Reading mutations in a minibinder against ArsR

The target is the DNA-binding transcriptional repressor ArsR from Alphaproteobacteria.

Target sequence: MKPDDAILALGALAQEDRLAAFRLLMMEGGQGLPSGTIAERLDVAPTRMSFHLATLEKAGLLNTRREGRHIHYSVDYLRMRSLLGFLIEDCCGNNPAVCCFSVGVPNQETH

Starting binder sequence: SNPAEMSEDQLGNYLLWVMFEVLVVLANGGSYSPEERREVERELDEIERAVERVEDPELRELMRADARMVRAMLRRMAERAAQ

The two are predicted to dock like this:
Amino acid sequence: MKPDDAILALGALAQEDRLAAFRLLMMEGGQGLPSGTIAERLDVAPTRMSFHLATLEKAGLLNTRREGRHIHYSVDYLRMRSLLGFLIEDCCGNNPAVCCFSVGVPNQETH
Amino acid sequence: SNPAEMSEDQLGNYLLWVMFEVLVVLANGGSYSPEERREVERELDEIERAVERVEDPELRELMRADARMVRAMLRRMAERAAQ
């Protein structure tokens, strides 16, 4: 994942309603939810929720799927995994005292 | 949430969410209370048991690696707190 992509994703998550929506969609899994359902569950105005979901989708964190008359949002699993991998590797830099472990299978920076 | 009742998609996402939460604490130089750590570790135990039932071997291995990373971050957090 490129640094600019990670910055966009982190910026999209840096708001309480967006973070709550993202967490809700993580728990829902691959079927996802339409914006109206997300708005209702989180007690957020539907127009505001639609804007938040668009922000998350534009950041690459959500996929959309047409199901009948509704668009369902779901988390992009591999994209989220890639973001976490980027954060762990960059947070550690080449400093073994901070982080000596890799996420998933990536090669770990040696001492 | 109950990892034993999750689909593979839900389980993978949930494990990444747990990793994210732990990473935020670790990156901010924080630590868990003993009770909070026990809660995270109990959740990981349930997740790891559910991961062993994942049929897709490539997905199962990714999830095993993710769980190992969360435990490594918990260990690092404990080591930092003891210094």
């Amino acid at each position: 994942m490129k640094p600019d992509d990670a910055i966009l994703a982190l910026g999209a998550l840096a708001q309480e309603d967006r973070l709550a929506a993202f967490r809700l969609l993580m728990m829902e899994g691959g079927q996802g939810l339409p914006s109206g359902t997300i708005a209702e569950r989180l007690d957020v105005a539907p127009t505001r929720m639609s804007f938040h979901l668009a922000t998350l989708e534009k950041a690459g964190l959500l996929n959309t799927r047409r199901e009948g008359r509704h668009i369902h949002y779901s988390v992009d699993y591999l994209r989220m995994r890639s973001l976490l991998g980027f954060l762990i590797e960059d947070c550690c830099g080449n400093n073994p005292a901070v982080c000596c472990f890799s996420v998933g299978v990536p090669n770990q920076e040696t001492h | 949430s109950n990892p034993a009742e999750m689909s593979e998609d839900q389980l993978g996402n949930y494990l990444l969410w747990v990793m994210f939460e732990v990473l935020v604490v670790l990156a901010n130089g924080g630590s868990y209370s003993p009770e909070e750590r026990r809660e995270v570790e109990r959740e990981l135990d349930e997740i790891e048991r559910a991961v062993e039932r994942v049929e897709d071997p490539e997905l199962r291995e990714l999830m095993r690696a993710d769980a190992r990373m969360v435990r490594a971050m918990l260990r690092r957090m404990a080591e930092r707190a003891a210094q």

Nothing here was measured; every structure and every effect on binding is a computed prediction.

Variant 1. In the starting binder, Asp9 rests against the target's Gly30, Ala65 grazes its Arg81 and Gly104, and Met69 lies on its Ile88 and Phe101. Does D9L+A65G+M69E hurt binding? Prediction: Yes, it hurts badly, and the starting design remains the parent sequence. No reliable bound structure emerges. A charge beside hydrophobic target residues and a flexible glycine within a helix are both plausible costs, but their effects cannot be separated from that of D9L.

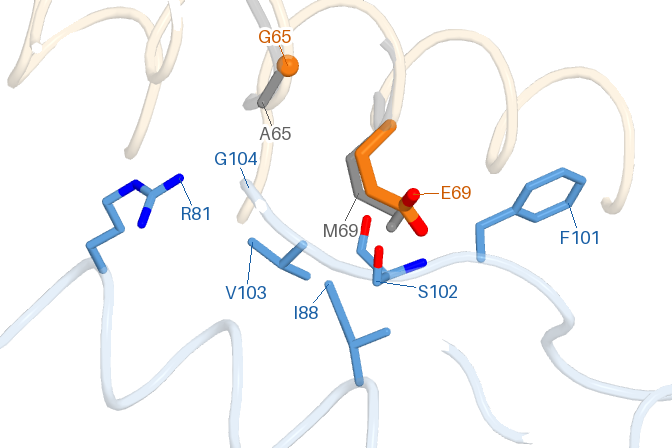
M69E and A65G are laid onto the earlier design's pose near the target's Arg81, Ile88 and Phe101, with old side chains gray, new ones orange and target residues blue. Dashes in these pictures mark polar contacts in a single prediction; some don't hold up in repeat predictions, and the text doesn't count them.

Variant 2. The binder's Gly12 only brushes the target's Tyr77, while Asn13 meets the target's Met26 and Leu23 its Leu87 and Ile88. Can you tell whether G12S+N13G+L23M damages the interface? Prediction: Yes, binding likely suffers. The binder shifts, and its Met23 additionally reaches the target's Leu84, but its Ser12 finds no lasting partner and its Gly13 makes only faint contact. Binder Leu16 also loses target Met80, and binder Leu59 loses target Tyr77. Together these losses probably outweigh the gain.

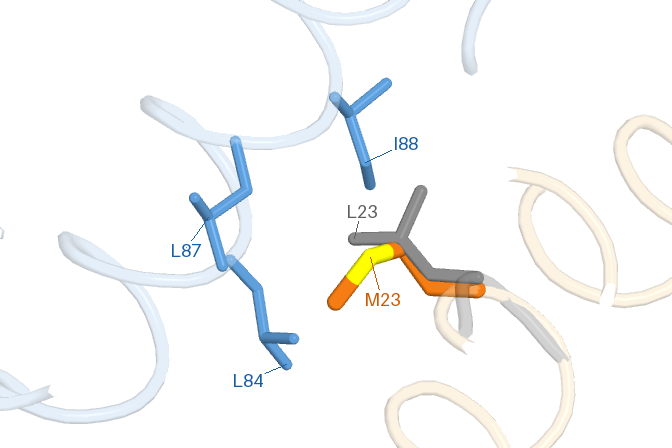
L23M is shown with the target's Leu84, Leu87 and Ile88.

Variant 3. The binder's Phe20 sits against the target's Met80 and Leu84, while binder Leu59 and, more faintly, Met63 touch the target's Tyr77. How does F20V+L59M+M63I bind compared with the parent sequence? Prediction: It is expected to bind far more weakly. The binder cannot be placed with confidence. Valine may be too short to fill the space of the aromatic ring, though the other mutations could contribute.

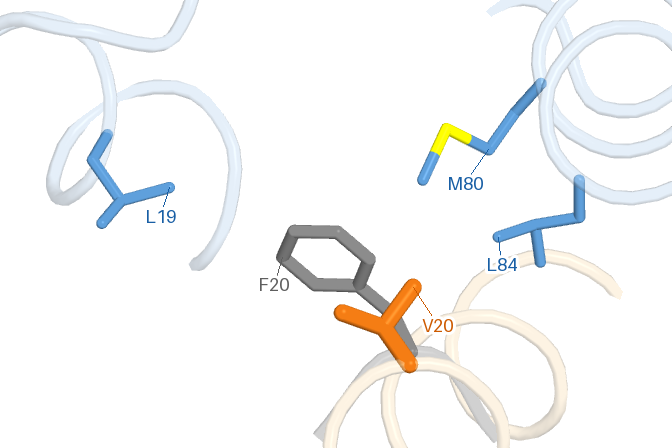
F20V is shown with the target's Leu19, Met80 and Leu84.

Variant 4. In the binder's third helix, Met69 and Ala72 both touch the target's Phe101, and the methionine also meets its Ile88. Does M69F+A72E hurt binding? Prediction: Yes, severely. No convincing complex forms in the model. A rigid ring might crowd this spot, or glutamate might sit poorly against the target's nonpolar Phe101.

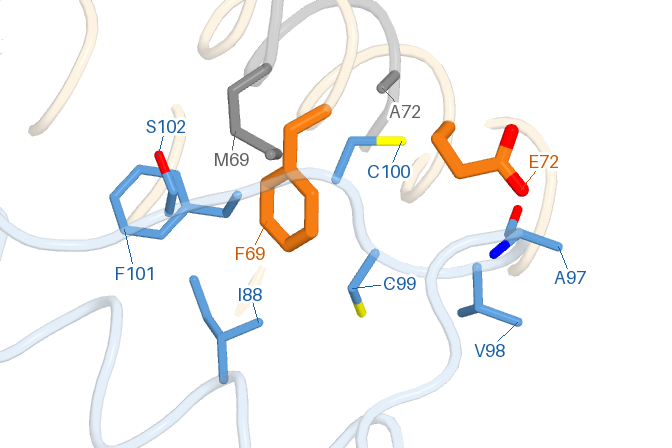
M69F and A72E appear beside the target's Ile88 and its stretch from Ala97 to Ser102.

Variant 5. The binder's Asp9 contacts the target's Gly30, binder Met19 covers the target's Leu84, and Leu44, in the binder's second helix, has no regular target partner. Would you say D9E+M19G+L44I damages the interface? Prediction: Yes, binding likely suffers greatly. There is no dependable pose to inspect. Glycine removes a hydrophobic side chain and may loosen the first helix, which makes M19G a reasonable but unproven suspect.

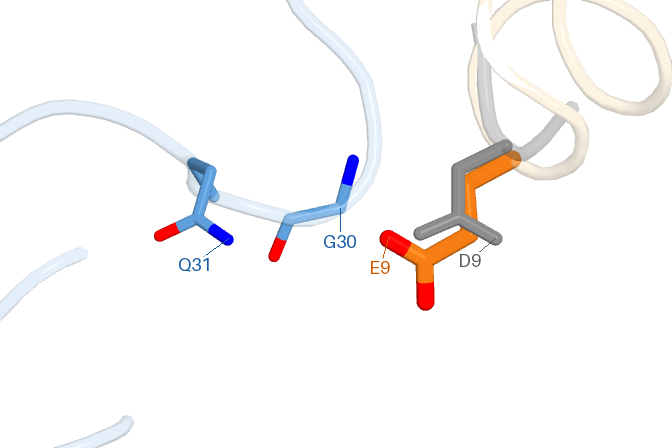
D9E is shown near the target's Gly30 and Gln31.

Variant 6. Asp9, in the binder's first helix, lies against a target loop at Gly30. How does D9E alone compare with the parent sequence? Prediction: It binds more weakly in the model. The new glutamate forms a hydrogen bond to the backbone of the target's Gly30, and the binder shifts position. Since the charge is unchanged, the extra length is the likely problem: a new hydrogen bond need not repay a disturbed fit.

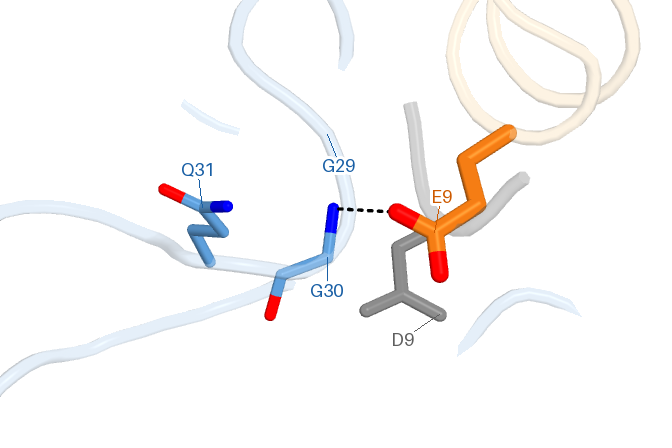
D9E is shown with the target's Gly29, Gly30 and Gln31.

Variant 7. The binder's Met19, also in the first helix, leans on the target's Leu84. Does M19A hurt binding? Prediction: Yes, it hurts. Alanine scarcely reaches that leucine. Because alanine suits helices well, lost hydrophobic contact is a likelier cause than a weakened helix.

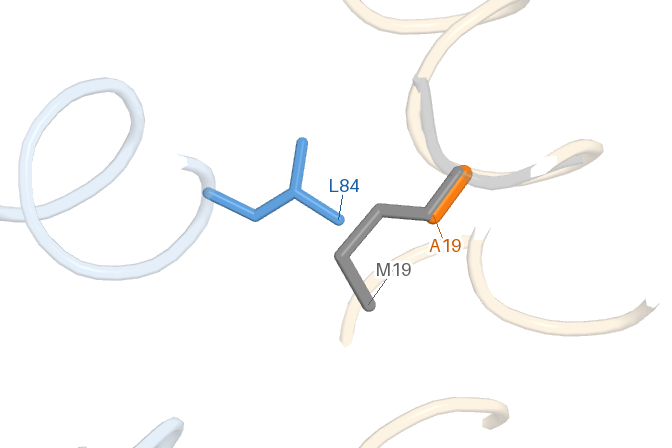
M19A is shown beside the target's Leu84, with the old binder laid onto the new pose.

Variant 8. Met63, in the binder's third helix, just skims the target's Tyr77. Can you tell whether M63Y damages the interface? Prediction: No, binding likely holds at about the same level, and the parent sequence is kept. The new tyrosine settles against target Tyr77, but binder Leu59 loses that same partner, and binder Trp17 loses the target's Leu19 and Phe22. Gains and losses appear to cancel.

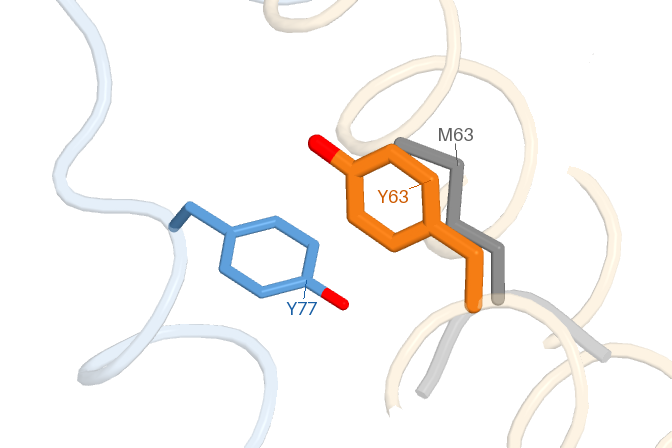
M63Y is shown with the target's Tyr77.

Variant 9. The binder's Leu62 lies along the target's Arg81, while binder Gly12 and Met73 lightly touch the target's Tyr77 and Ile88, respectively. How does G12S+L62A+M73D bind relative to the parent sequence? Prediction: It is expected to bind much more weakly. No trustworthy arrangement of the complex is found. Aspartate in place of a hydrophobic residue could unsettle the third helix, but no single mutation can be blamed.

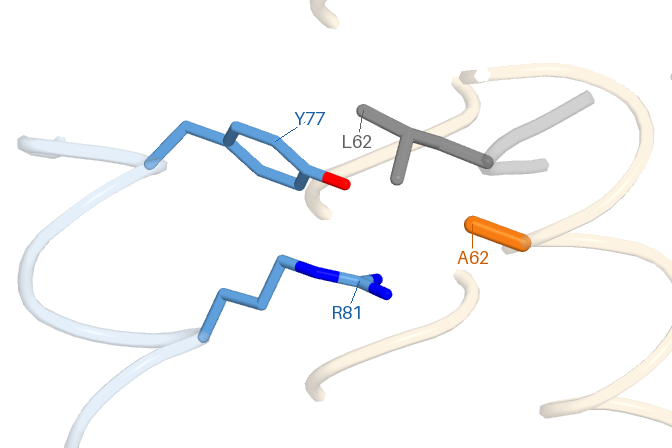
L62A is shown with the target's Tyr77 and Arg81.

Variant 10. Leu16, in the binder's first helix, nestles among the target's Tyr77, Met80, Arg81 and Leu84. Does L16E hurt binding? Prediction: Yes, it hurts a great deal. The binder no longer has a well-defined place on the target. Burying a carboxylate in this largely nonpolar patch probably costs more than the nearby arginine can return.

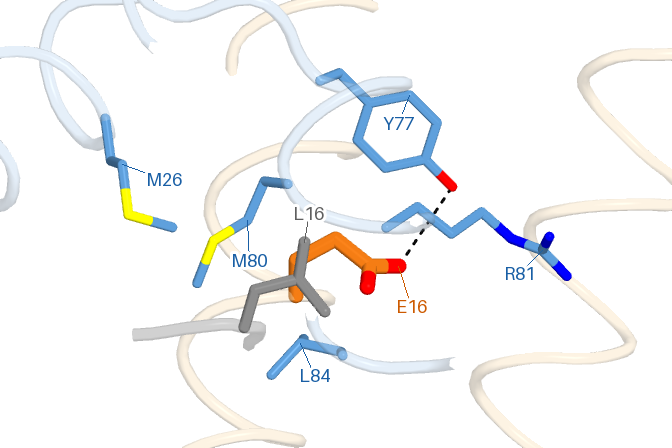
L16E appears among the target's Met26, Tyr77, Met80, Arg81 and Leu84.

Variant 11. The binder's Asp9 presents a short, acidic side chain to the target's Gly30. Would you say D9K damages the interface? Prediction: Yes, binding likely suffers heavily. The modelled complex is too uncertain to show new contacts. Lysine both lengthens the side chain and reverses its charge, which may be why it fares worse than glutamate does.

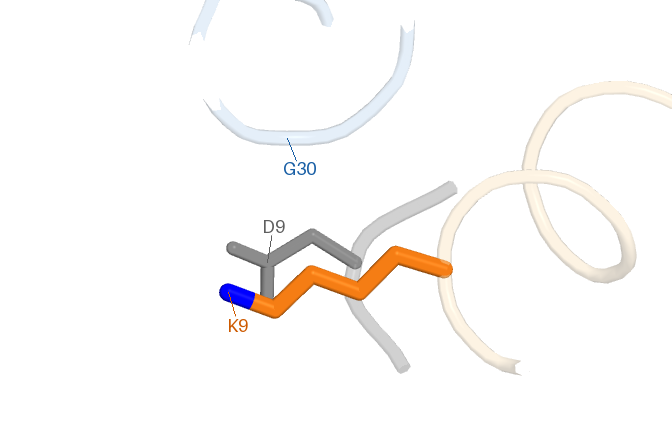
D9K is shown beside the target's Gly30.

Variant 12. The binder's Gly12 hardly reaches the target's Tyr77, and binder Met69 rests on the target's Ile88 and Phe101. How does G12A+M69N bind compared with the parent sequence? Prediction: It is expected to bind more tightly, and it becomes the parent sequence. Binder Ala12 now sits against the tyrosine, while binder Asn69 keeps only a light touch on the phenylalanine. Alanine's methyl group may fill a small gap and steady the helix, although neither mutation is tested alone.

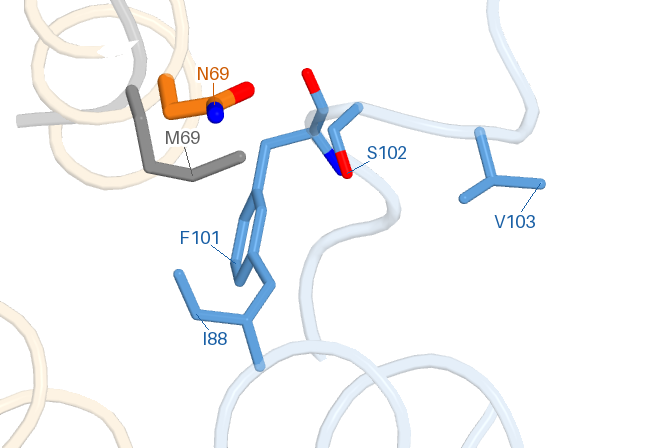
M69N is shown with the target's Ile88, Phe101, Ser102 and Val103.

Variant 13. The binder's Leu44 and Pro57 make no lasting contact with the target, whereas its Leu62 presses on the target's Arg81. Does L44I+P57E+L62D hurt binding? Prediction: No, it helps, and all three mutations pass into the parent sequence. Binder Asp62 stays against the arginine and adds a salt bridge to it, along with a hydrogen bond from the binder's backbone. Pairing opposite charges is an appealing explanation, but the other mutations might also help through the binder's own fold.

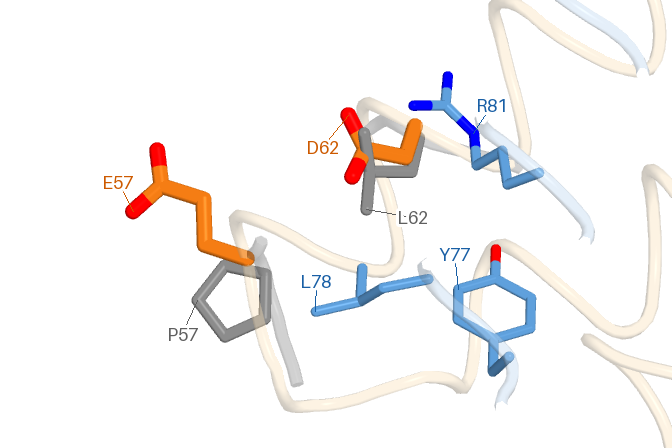
L62D and P57E are shown with the target's Tyr77, Leu78 and Arg81.

Variant 14. Along the binder's third helix, Leu59 contacts the target's Tyr77, Arg75 has no regular target partner, and Arg80 grazes the target's Cys100. Can you tell whether L59V+R75H+R80E damages the interface? Prediction: Yes, binding likely suffers sharply. No credible pose remains. Valine may fall short of the tyrosine, and replacing both arginines makes the binder more negative, but the cause is unresolved.

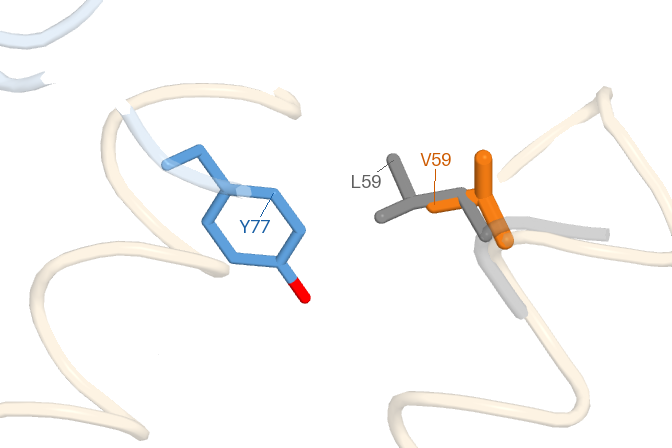
L59V is laid onto the earlier design's pose beside the target's Tyr77.

Variant 15. In the current parent sequence, the binder's Leu23 touches the target's Leu87, Ile88 and Phe101. How does L23P bind by comparison? Prediction: It is expected to bind far more weakly. The model offers no secure placement. Proline lacks the backbone amide hydrogen that a helix relies on, so it probably distorts the first helix as well as removing leucine's reach.

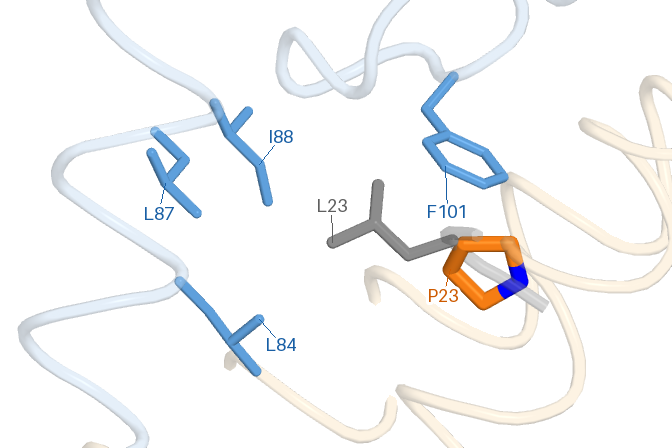
L23P is shown with the target's Leu84, Leu87, Ile88 and Phe101.

Variant 16. Binder Phe20 covers the target's Met80 and Leu84, binder Leu23 meets the target's Leu87, Ile88 and Phe101, and binder Asp62 pairs with the target's Arg81. Does F20L+L23A+D62T hurt binding? Prediction: Yes, by a wide margin. The bound structure becomes unreliable. Shrinking the hydrophobic side chains and removing the salt bridge's negative charge could each contribute.

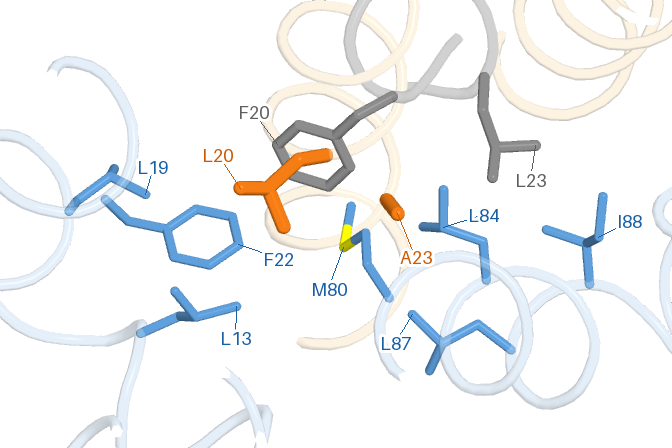
F20L and L23A appear with target residues including Met80, Leu84, Leu87 and Ile88.

Variant 17. Met73, in the binder's third helix, has no persistent target contact in the current parent sequence. Would you say M73L damages the interface? Prediction: No, it likely benefits binding, and the mutation is kept. The new leucine has no steady target partner either, but binder Leu23 gains contact with the target's Leu84. Direct contacts at position 73 do not explain the result; a subtle adjustment of the binder's helices might.

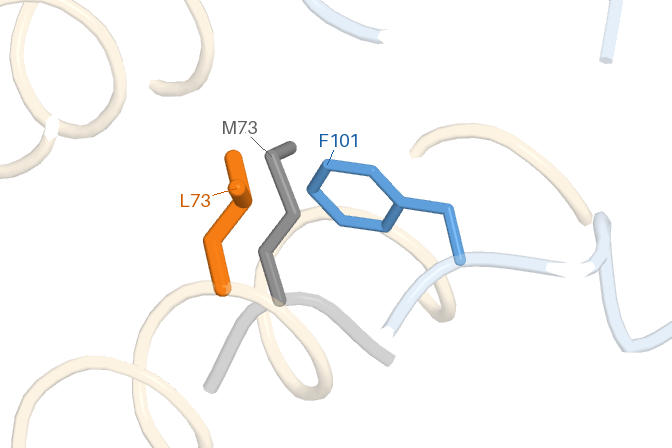
M73L is shown with the target's Phe101.

The best design overall is variant 17, which carries G12A+L44I+P57E+L62D+M69N+M73L. It is predicted to bind far better than the starting design, and its interface is modelled with confidence.

Final binder sequence: SNPAEMSEDQLANYLLWVMFEVLVVLANGGSYSPEERREVEREIDEIERAVERVEDEELREDMRADARNVRALLRRMAERAAQ

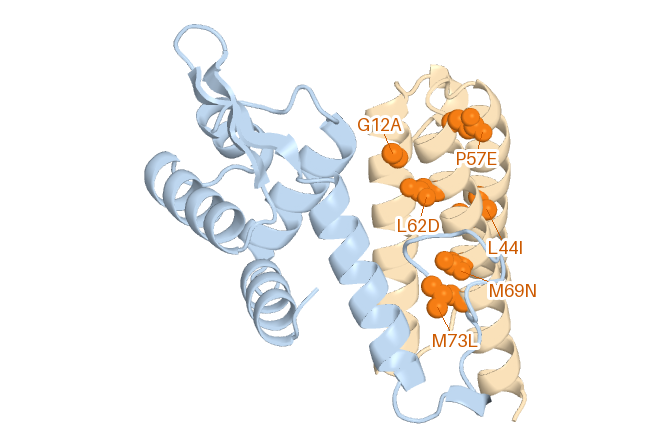
The whole final complex is shown with the target pale blue, the binder pale orange and the side chains that differ from the start as orange spheres.

Against this target, the predictions favor a hydrophobic face on the binder's first helix. Binder Leu16, Met19, Phe20 and Leu23 together cover the target's Tyr77, Met80, Leu84 and Ile88, and single mutations support a nonpolar residue at 16 and a sizeable one at 19. Binder Trp17 spans the target's Leu19, Phe22, Arg23, Met26 and Met27, flanked by binder Asn13 and Tyr14, though the two aromatic residues are never varied. At binder position 9, aspartate does better than glutamate or lysine. Alanine at 12 is part of an improved variant.

On the binder's third helix, the predictions favor keeping Leu59 against the target's Tyr77 and placing acidic residues at 62 and 66 beside the target's Arg81, although none of these is tested in isolation. Leucine is preferred to methionine at 73, apparently for an indirect reason. The changes they discourage most clearly in the binder are a negative charge at 16, a longer or positive side chain at 9, a trimmed side chain at 19 and proline at 23.